# Substitutions in a minibinder against a Saccharothrix SUKH-4 immunity protein

Target, the SUKH-4 immunity protein of a Saccharothrix toxin-antitoxin system: MMSHVTTMVPVLELPVAHCPFWPAELGVRYLVVPRAPSAGQVGAAAWALVAWAATDDRGTVVATNAAEAVELCLASGEQGEFAAGGLRVGTGDLVLDPGCCFGLDEWRAWVDIAAGGTADLGHDPGLLVEHLGEVVRLTEVDDDDEPAGRVVELPRAELRELLHEVRSDLLGFLDALGEWARRTVPAQADRFVAAVDRRLAISPAF

Starting binder: MFKVKREYIEENGKEYVIITIYSESGKELFKKKMKFDEEKYVGKIAVIRFIDEEGEERSVLVKHKSKNQ

Co-folded model of the target and the binder:
Amino acid sequence: MMSHVTTMVPVLELPVAHCPFWPAELGVRYLVVPRAPSAGQVGAAAWALVAWAATDDRGTVVATNAAEAVELCLASGEQGEFAAGGLRVGTGDLVLDPGCCFGLDEWRAWVDIAAGGTADLGHDPGLLVEHLGEVVRLTEVDDDDEPAGRVVELPRAELRELLHEVRSDLLGFLDALGEWARRTVPAQADRFVAAVDRRLAISPAF
Amino acid sequence: MFKVKREYIEENGKEYVIITIYSESGKELFKKKMKFDEEKYVGKIAVIRFIDEEGEERSVLVKHKSKNQ
Repeated sequence: MMSHVTTMVPVLELPVAHCPFWPAELGVRYLVVPRAPSAGQVGAAAWALVAWAATDDRGTVVATNAAEAVELCLASGEQGEFAAGGLRVGTGDLVLDPGCCFGLDEWRAWVDIAAGGTADLGHDPGLLVEHLGEVVRLTEVDDDDEPAGRVVELPRAELRELLHEVRSDLLGFLDALGEWARRTVPAQADRFVAAVDRRLAISPAF
Repeated sequence: MFKVKREYIEENGKEYVIITIYSESGKELFKKKMKFDEEKYVGKIAVIRFIDEEGEERSVLVKHKSKNQ
């Protein structure tokens, strides 16, 4: 009784500008955060996580080296710490990327959706969440919450297991980030990995 | 160096922010009305992609600010 494969994967929205401090595989809008990333993928993800602190509103890099860029990210604390991106979800070949401004750091809002609740999943596009029996319907909406794009229906019963797979992807990434950080920013490595774990809510069980 | 302008408006009880990006010469490179909610979006980051005066794709990370900043 198989109709379509349901997918849910963590993504980071990447900046266009090259990272000046370490190799980064940029050139796509969304990086799928794989469980076993390449070094270039880790570099791109690290840049996506750091760039908001290491650049000003005008796109000028204000850090002078890798260690300073990471220190700026760490110094921001909880306030203003956000990772652009979220969860890419879909069925078969039809997938929806996350909208602006809710971020991968808030991916656990989907746990509430899996339990029958709702969450603000960003905008441009927005995603309207509707519970229709055993199905969660996602509709891309405009800023007036009117249908403006694709519709995807997900089996609600599958969402919790998929979220555990998202956590596994993020844990694998965190391990790779640790190895990368010890090579790239050894003085900051333990603090940076701990901050990313906390900011993305990776380690806590659910 | 890009300049970012924020204009806050209300239409039919809903809040929006108009984000405009200018080049150093003052040319408008990007303008978009975006949904805004003071309680939900202040501190959130928008990755805004646009074409500069030289035809190069660029991005800026725009942090949402309070209407009163």

All structures and binding changes are computational predictions, not laboratory measurements.

## R6A/V60I

Binder R6 grazes target D57, and V60 grazes target D57, R58 and G59. The candidate scores about level with the starting design, which remains the baseline. A6 has no stable contact and I60 rests against target R58, suggesting that these marginal contacts matter little.

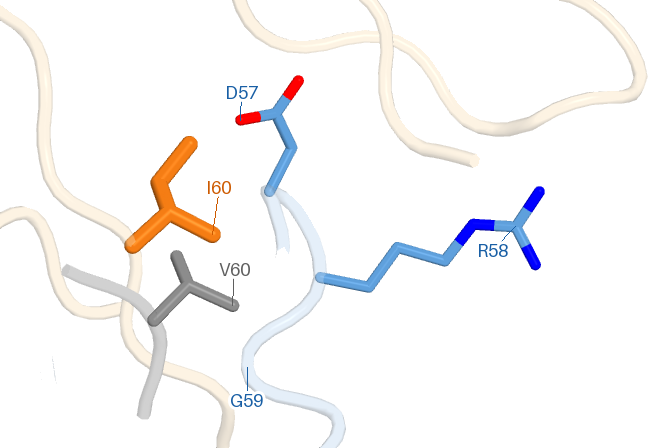
Binder V60I near target D57, R58 and G59, with the old side chain gray, the new one orange and target residues blue. These views use one predicted model apiece and draw its polar contacts as dashes; only those that persist from model to model count as bonds in the text.

## M1D/G43E/V47N/R58W

Binder M1 lies against target R58, V47 against target E13, and binder R58 brushes target V16; G43 has no stable contact. The predicted effect is negative. No reliable binding mode emerges, possibly because two added carboxylates suit this largely acidic surface poorly.

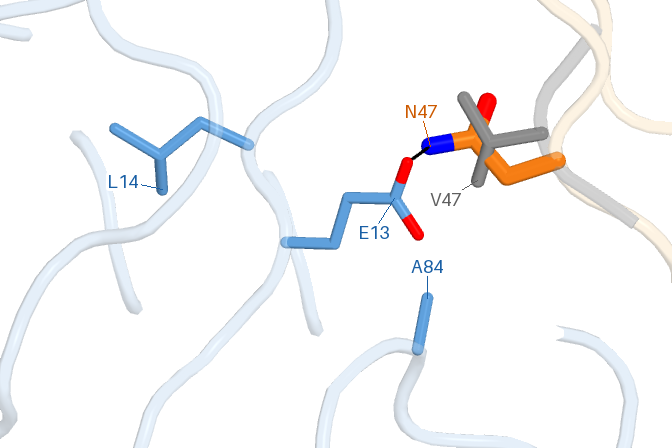
Binder V47N beside target E13, L14 and A84.

## R58Q/K65W

Binder R58 and K65 only skim target V16 and D57, respectively. Predicted affinity is essentially unchanged, and the baseline stays. Q58 still skims V16 and W65 finds no steady partner, so both positions appear peripheral.

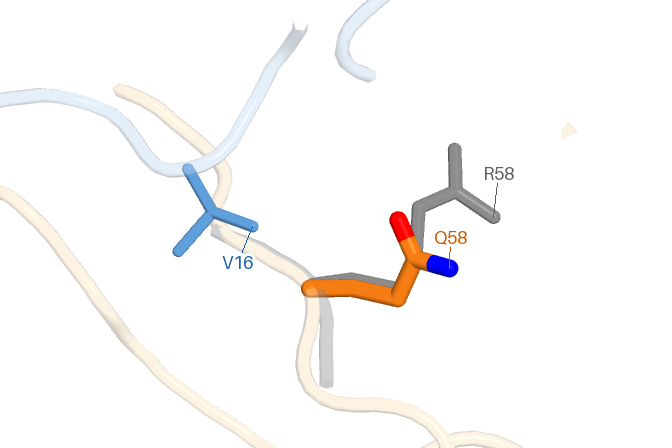
Binder R58Q near target V16.

## Y41F/R49S

Binder Y41 hydrogen-bonds to target D120 and packs against H123; R49 bonds to the target L14 backbone and covers V16. This candidate is predicted to bind worse and cannot be placed with confidence. Phenylalanine lacks the hydroxyl and serine the reach, so two anchors may be lost together.

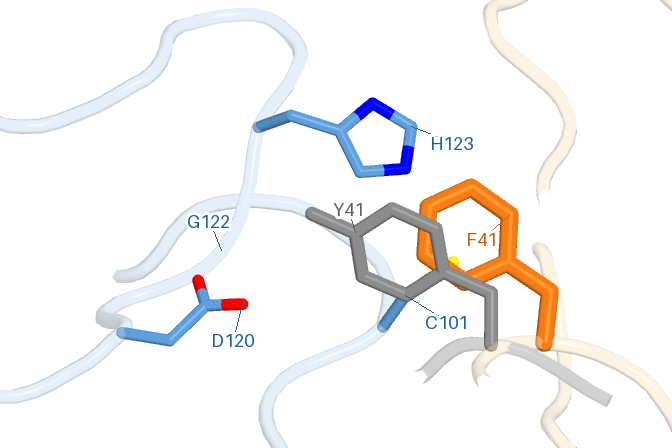
Binder Y41F among target C101, D120, G122 and H123.

## K14R/V60L

Binder K14 hydrogen-bonds to the target D144 backbone, while V60 lightly touches the target's D57–G59 loop. Predicted affinity rises, and the pair enters the baseline. R14 bonds to the target D143 backbone, lies against D144 and forms a salt bridge with D145. L60 remains marginal, but binder F2 gains a backbone hydrogen bond with target R58. Arginine's broad charged group plausibly suits the aspartate cluster, although neither substitution is tested alone.

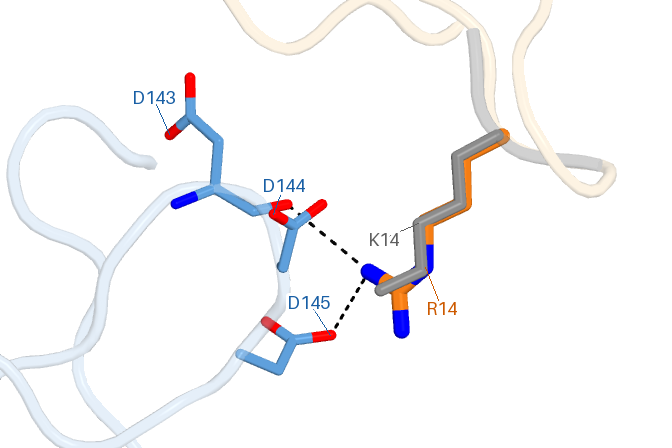
Binder K14R beside target D143, D144 and D145.

## K32Y/K35D

Binder K32 forms a salt bridge with target D124. K35 forms another with target D145, packs against H123 and D143, and makes a backbone hydrogen bond with D143. The candidate scores far below the baseline, with no dependable pose. Removing two positive charges and putting an acid among aspartates likely turns attraction into repulsion.

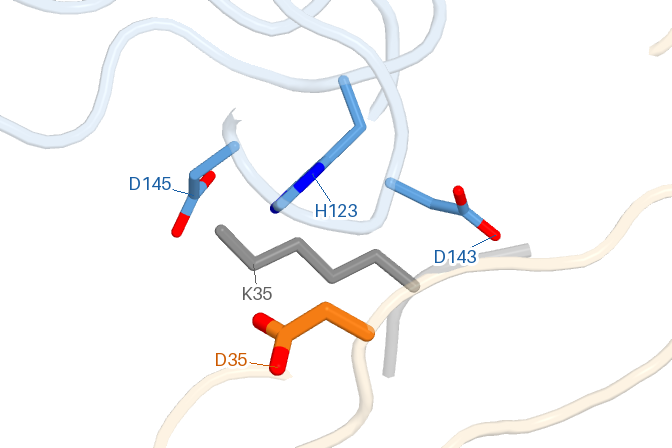
Binder K35D beside target H123, D143 and D145.

## R14K/Y41H/A46K/S59H

Binder R14 engages target D143–D145, Y41 contacts target C101, D120 and H123, A46 grazes target C100, and S59 bonds to the target V16 backbone. The predicted effect is negative. K46 gains a salt bridge with target D124, but K14 holds only the D144 backbone, and H41 and H59 lack their predecessors' hydrogen bonds. These losses probably outweigh the gain.

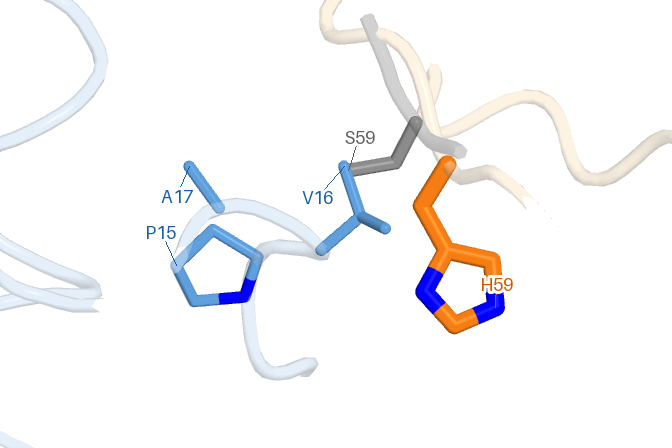
Binder S59H near target P15, V16 and A17.

## R14K/V47P

Binder R14 spans the three target aspartates, and V47 sits against target E13. Predicted affinity falls. K14 bonds to the target D144 backbone and pairs with D145, while P47 touches target E13 and F82. Proline may strain the binder strand, but the reversion at 14 could also contribute.

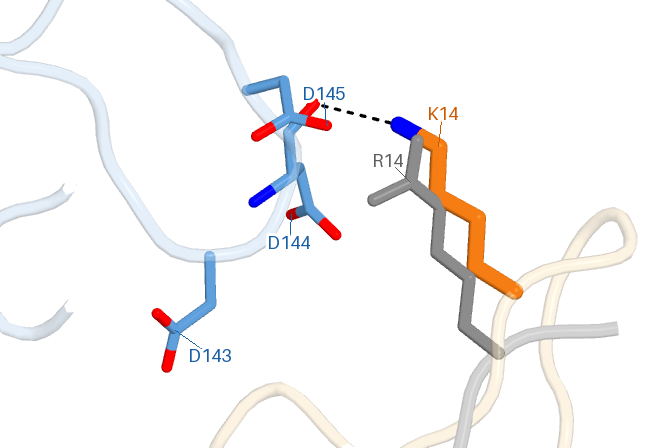
Binder R14K beside target D143, D144 and D145.

## R14K/V47M

Binder R14 and V47 again start from target D143–D145 and E13, respectively. The candidate scores below the baseline. M47 reaches nothing beyond target E13, K14 lacks the D145 salt bridge, and binder F2 loses its backbone bond to target R58. Weaker anchoring at these loops is a possible cause.

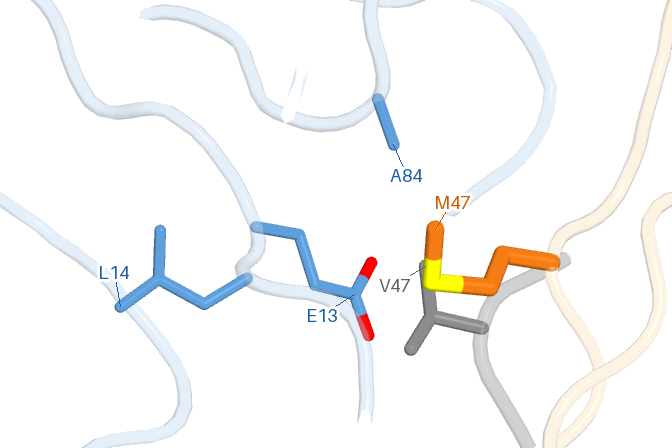
Binder V47M beside target E13, L14 and A84.

## K35H/Y41T/K44R/S59M

Binder K35 and Y41 flank target H123, K44 pairs with target E106 while packing on F82 and C101, and S59 bonds to target V16. The candidate is predicted to bind worse. The binder shifts: R44 keeps the salt bridge and M59 spreads over target E13, P15 and V16, but H35 retains only faint contacts and T41 no stable ones. Loosening around target H123 probably contributes.

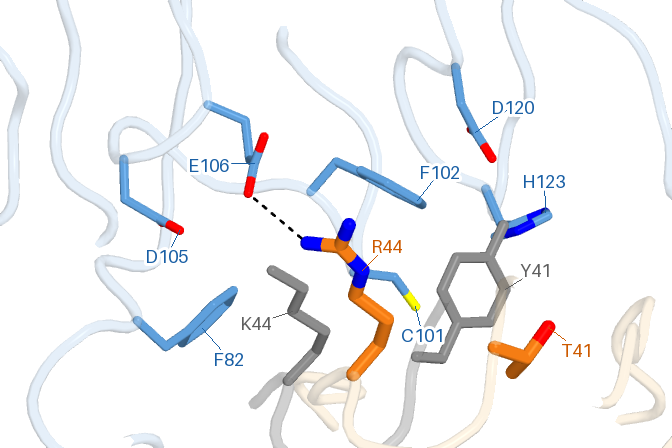
Binder K44R and Y41T near target F82, C101, F102, E106, D120 and H123.

## F2Q/R14E/Y41E/R49K

Binder F2 contacts target R58, R14 the target aspartate cluster, Y41 target C101, D120 and H123, and R49 target L14, V16 and R29. Predicted affinity falls sharply, and no credible complex is obtained. Glutamates at 14 and 41 would both face aspartates, making repulsion a likely factor.

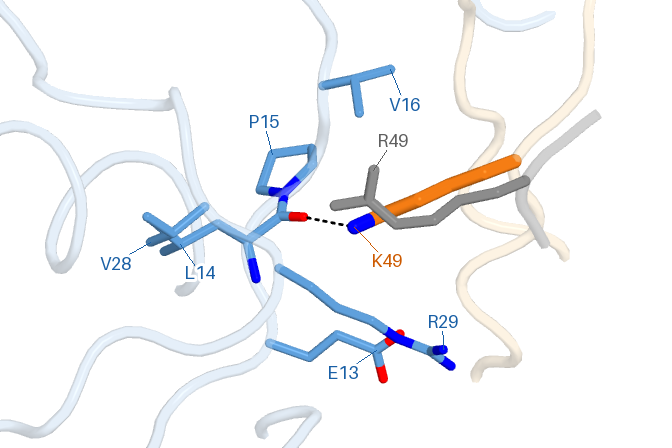
Binder R49K near target E13, L14, V16 and R29.

## R14A/K35N/Y41L/R49N

Binder R14 and K35 both pair with target D145, while Y41 and R49 hydrogen-bond to target D120 and L14. The predicted effect is strongly negative, leaving the pose uncertain. Three positive charges and a hydroxyl disappear, presumably weakening several anchors at once.

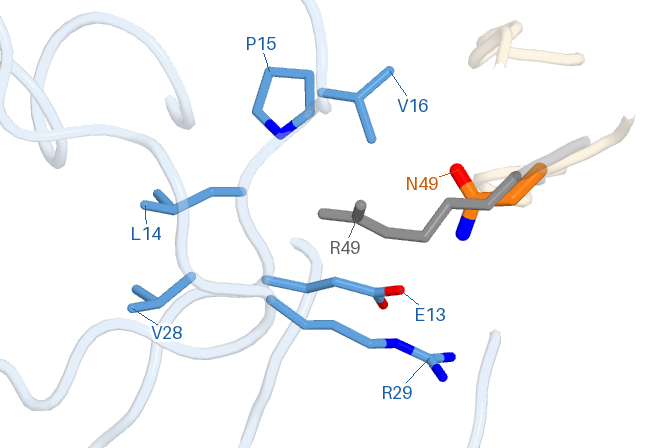
Binder R49N near target E13, L14, V16 and R29.

## F2L/V47P/F50V/S59N

Binder F2, V47 and S59 contact target R58, E13 and V16, respectively; F50 has no steady target partner. The candidate scores far below the baseline. L2 and N59 lose the hydrogen bonds at their positions, P47 moves to target F82, and V50 remains out of contact. Proline and the smaller residue at 50 might also disturb the binder's sheet.

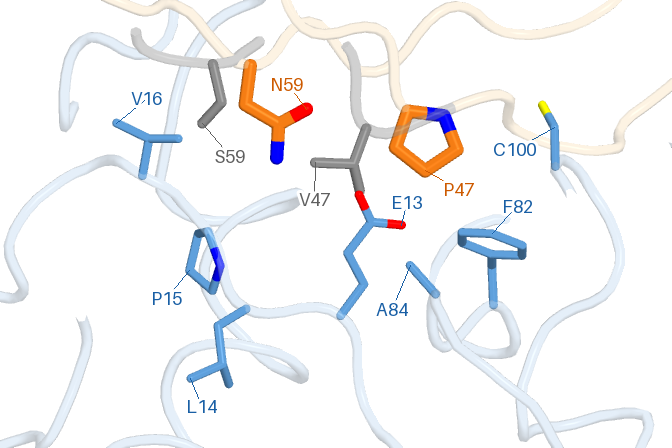
Binder V47P and S59N near target E13, P15, V16, F82 and A84.

## M34Q/R49Y

Binder M34 packs against target H123. R49 bonds to the target L14 backbone and touches V16, but lies close to the like-charged target R29. The predicted effect is positive, and both substitutions join the baseline. Y49 keeps the hydrogen bond and packs against target E13, V16 and R29, while Q34 only brushes target H123, D124 and D143. Tyrosine plausibly preserves reach without repulsion, though its share is not isolated.

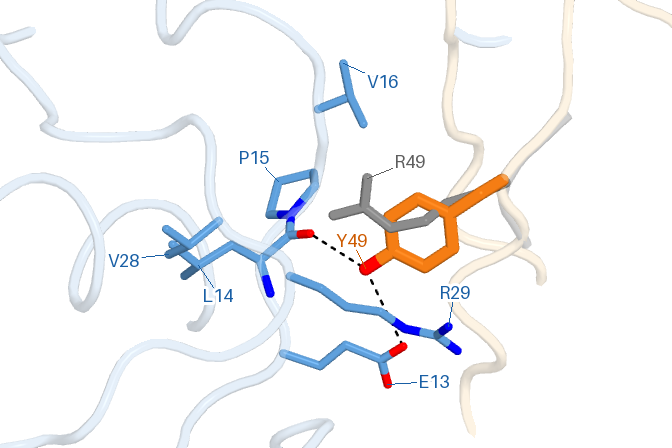
Binder R49Y near target E13, L14, V16 and R29.

## G43N/R58N

Binder G43 skims target F82, and binder R58 skims target V16. The predicted effect is neutral, so neither substitution is kept. N43 grazes target E81 and N58 still grazes V16, consistent with positions at the rim.

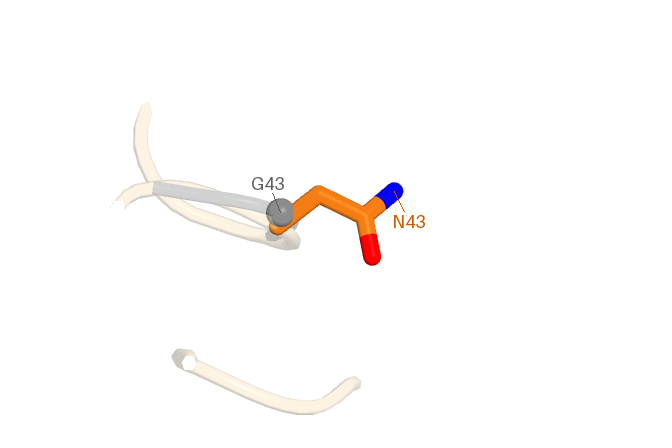
Binder G43N, with no target residue near enough to show.

## K32Q/I45K

Binder K32 pairs with target D124, and I45 lies against the aromatic target residues W52 and F82. This candidate is predicted to bind much worse. Q32 offers D124 only a hydrogen bond. K45 keeps F82 and gains a backbone bond with target C101, but loses W52. Both the missing salt bridge and a charge on a hydrophobic patch may be costly.

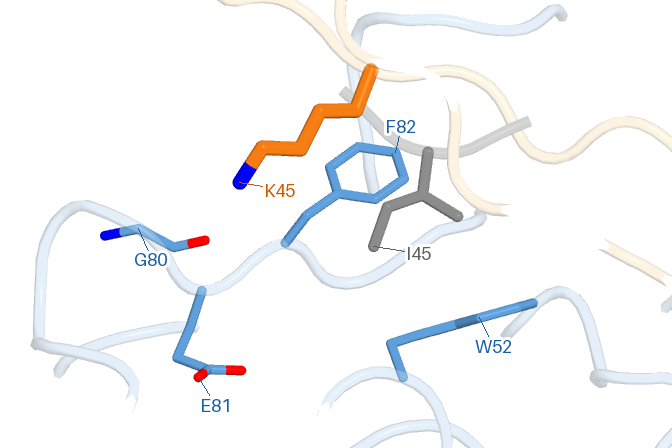
Binder I45K near target W52, G80, E81 and F82.

## Y16K/K40R/V47I/K63L

Binder Y16 hydrogen-bonds to target D144, K40 pairs with target D120, V47 touches target E13, and K63 rests on target W52. Predicted affinity rises, and all four are carried forward. K16 forms a salt bridge with target D144, R40 adds packing and a backbone hydrogen bond at D120, and I47 extends to target A84. L63 has no stable contact. Better charge pairing and fuller packing probably act together.

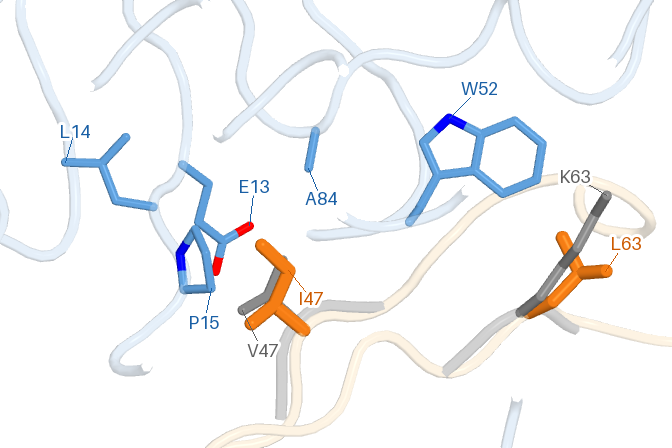
Binder V47I and K63L near target E13, L14, P15, W52 and A84.

## F2Y/R14K

Binder F2 shares a backbone hydrogen bond with target R58, and R14 now forms salt bridges with target D144 and D145. The candidate scores about the same, leaving the baseline in place. Y2 preserves the backbone bond; K14 still contacts D144 but loses both bridges. Binder K16 may compensate, which would explain why lysine at 14 is tolerated here.

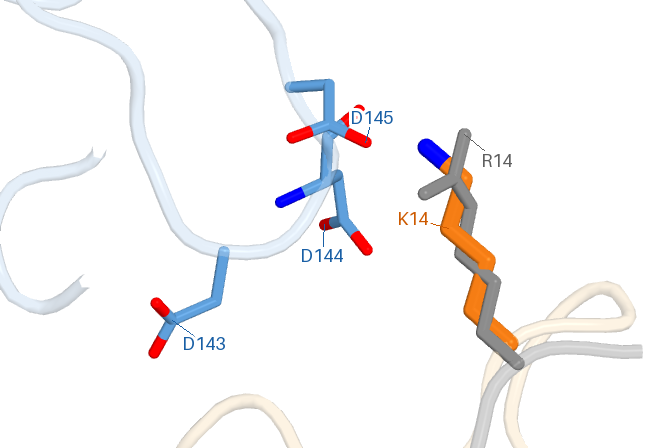
Binder R14K beside target D143, D144 and D145.

## Final design and target preferences

The best design carries K14R/Y16K/M34Q/K40R/V47I/R49Y/V60L/K63L. It has a confidently modelled interface and is predicted to bind far better than the starting binder.

Final sequence: MFKVKREYIEENGREKVIITIYSESGKELFKKKQKFDEERYVGKIAIIYFIDEEGEERSLLVLHKSKNQ

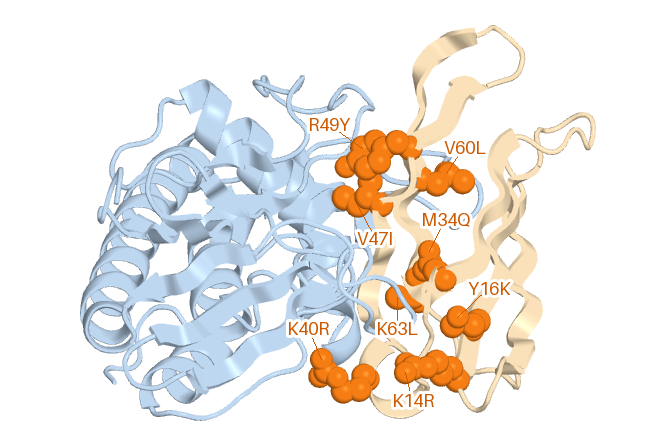
The final complex, with the target pale blue, the binder pale orange and side chains that differ from the start as orange spheres.

Because substitutions come in groups, preferences at single positions are inferences. The predictions favor positive side chains facing the target's acids: binder R14, K16 and K35 at D143–D145, K32 at D124, R40 at D120 and K44 at E106. They also favor tyrosine at binder 41, hydrogen-bonding to target D120 and packing on C101 and H123; every candidate replacing it scores lower.

Hydrophobic binder I45 and L61 cover target A51, W52 and F82, and branched I47 fits against target E13 and A84. Along target L14–V16, the predictions favor a small hydroxyl at binder 59 and a long, neutral hydrogen-bonding residue such as tyrosine at 49, beside target R29. Binder positions 6, 58 and 65 appear tolerant.

The predictions disfavor acids at binder 14, 35 or 41, loss of the positive charge at 32 or 35, lysine at 45, proline at 47 and larger residues at 59.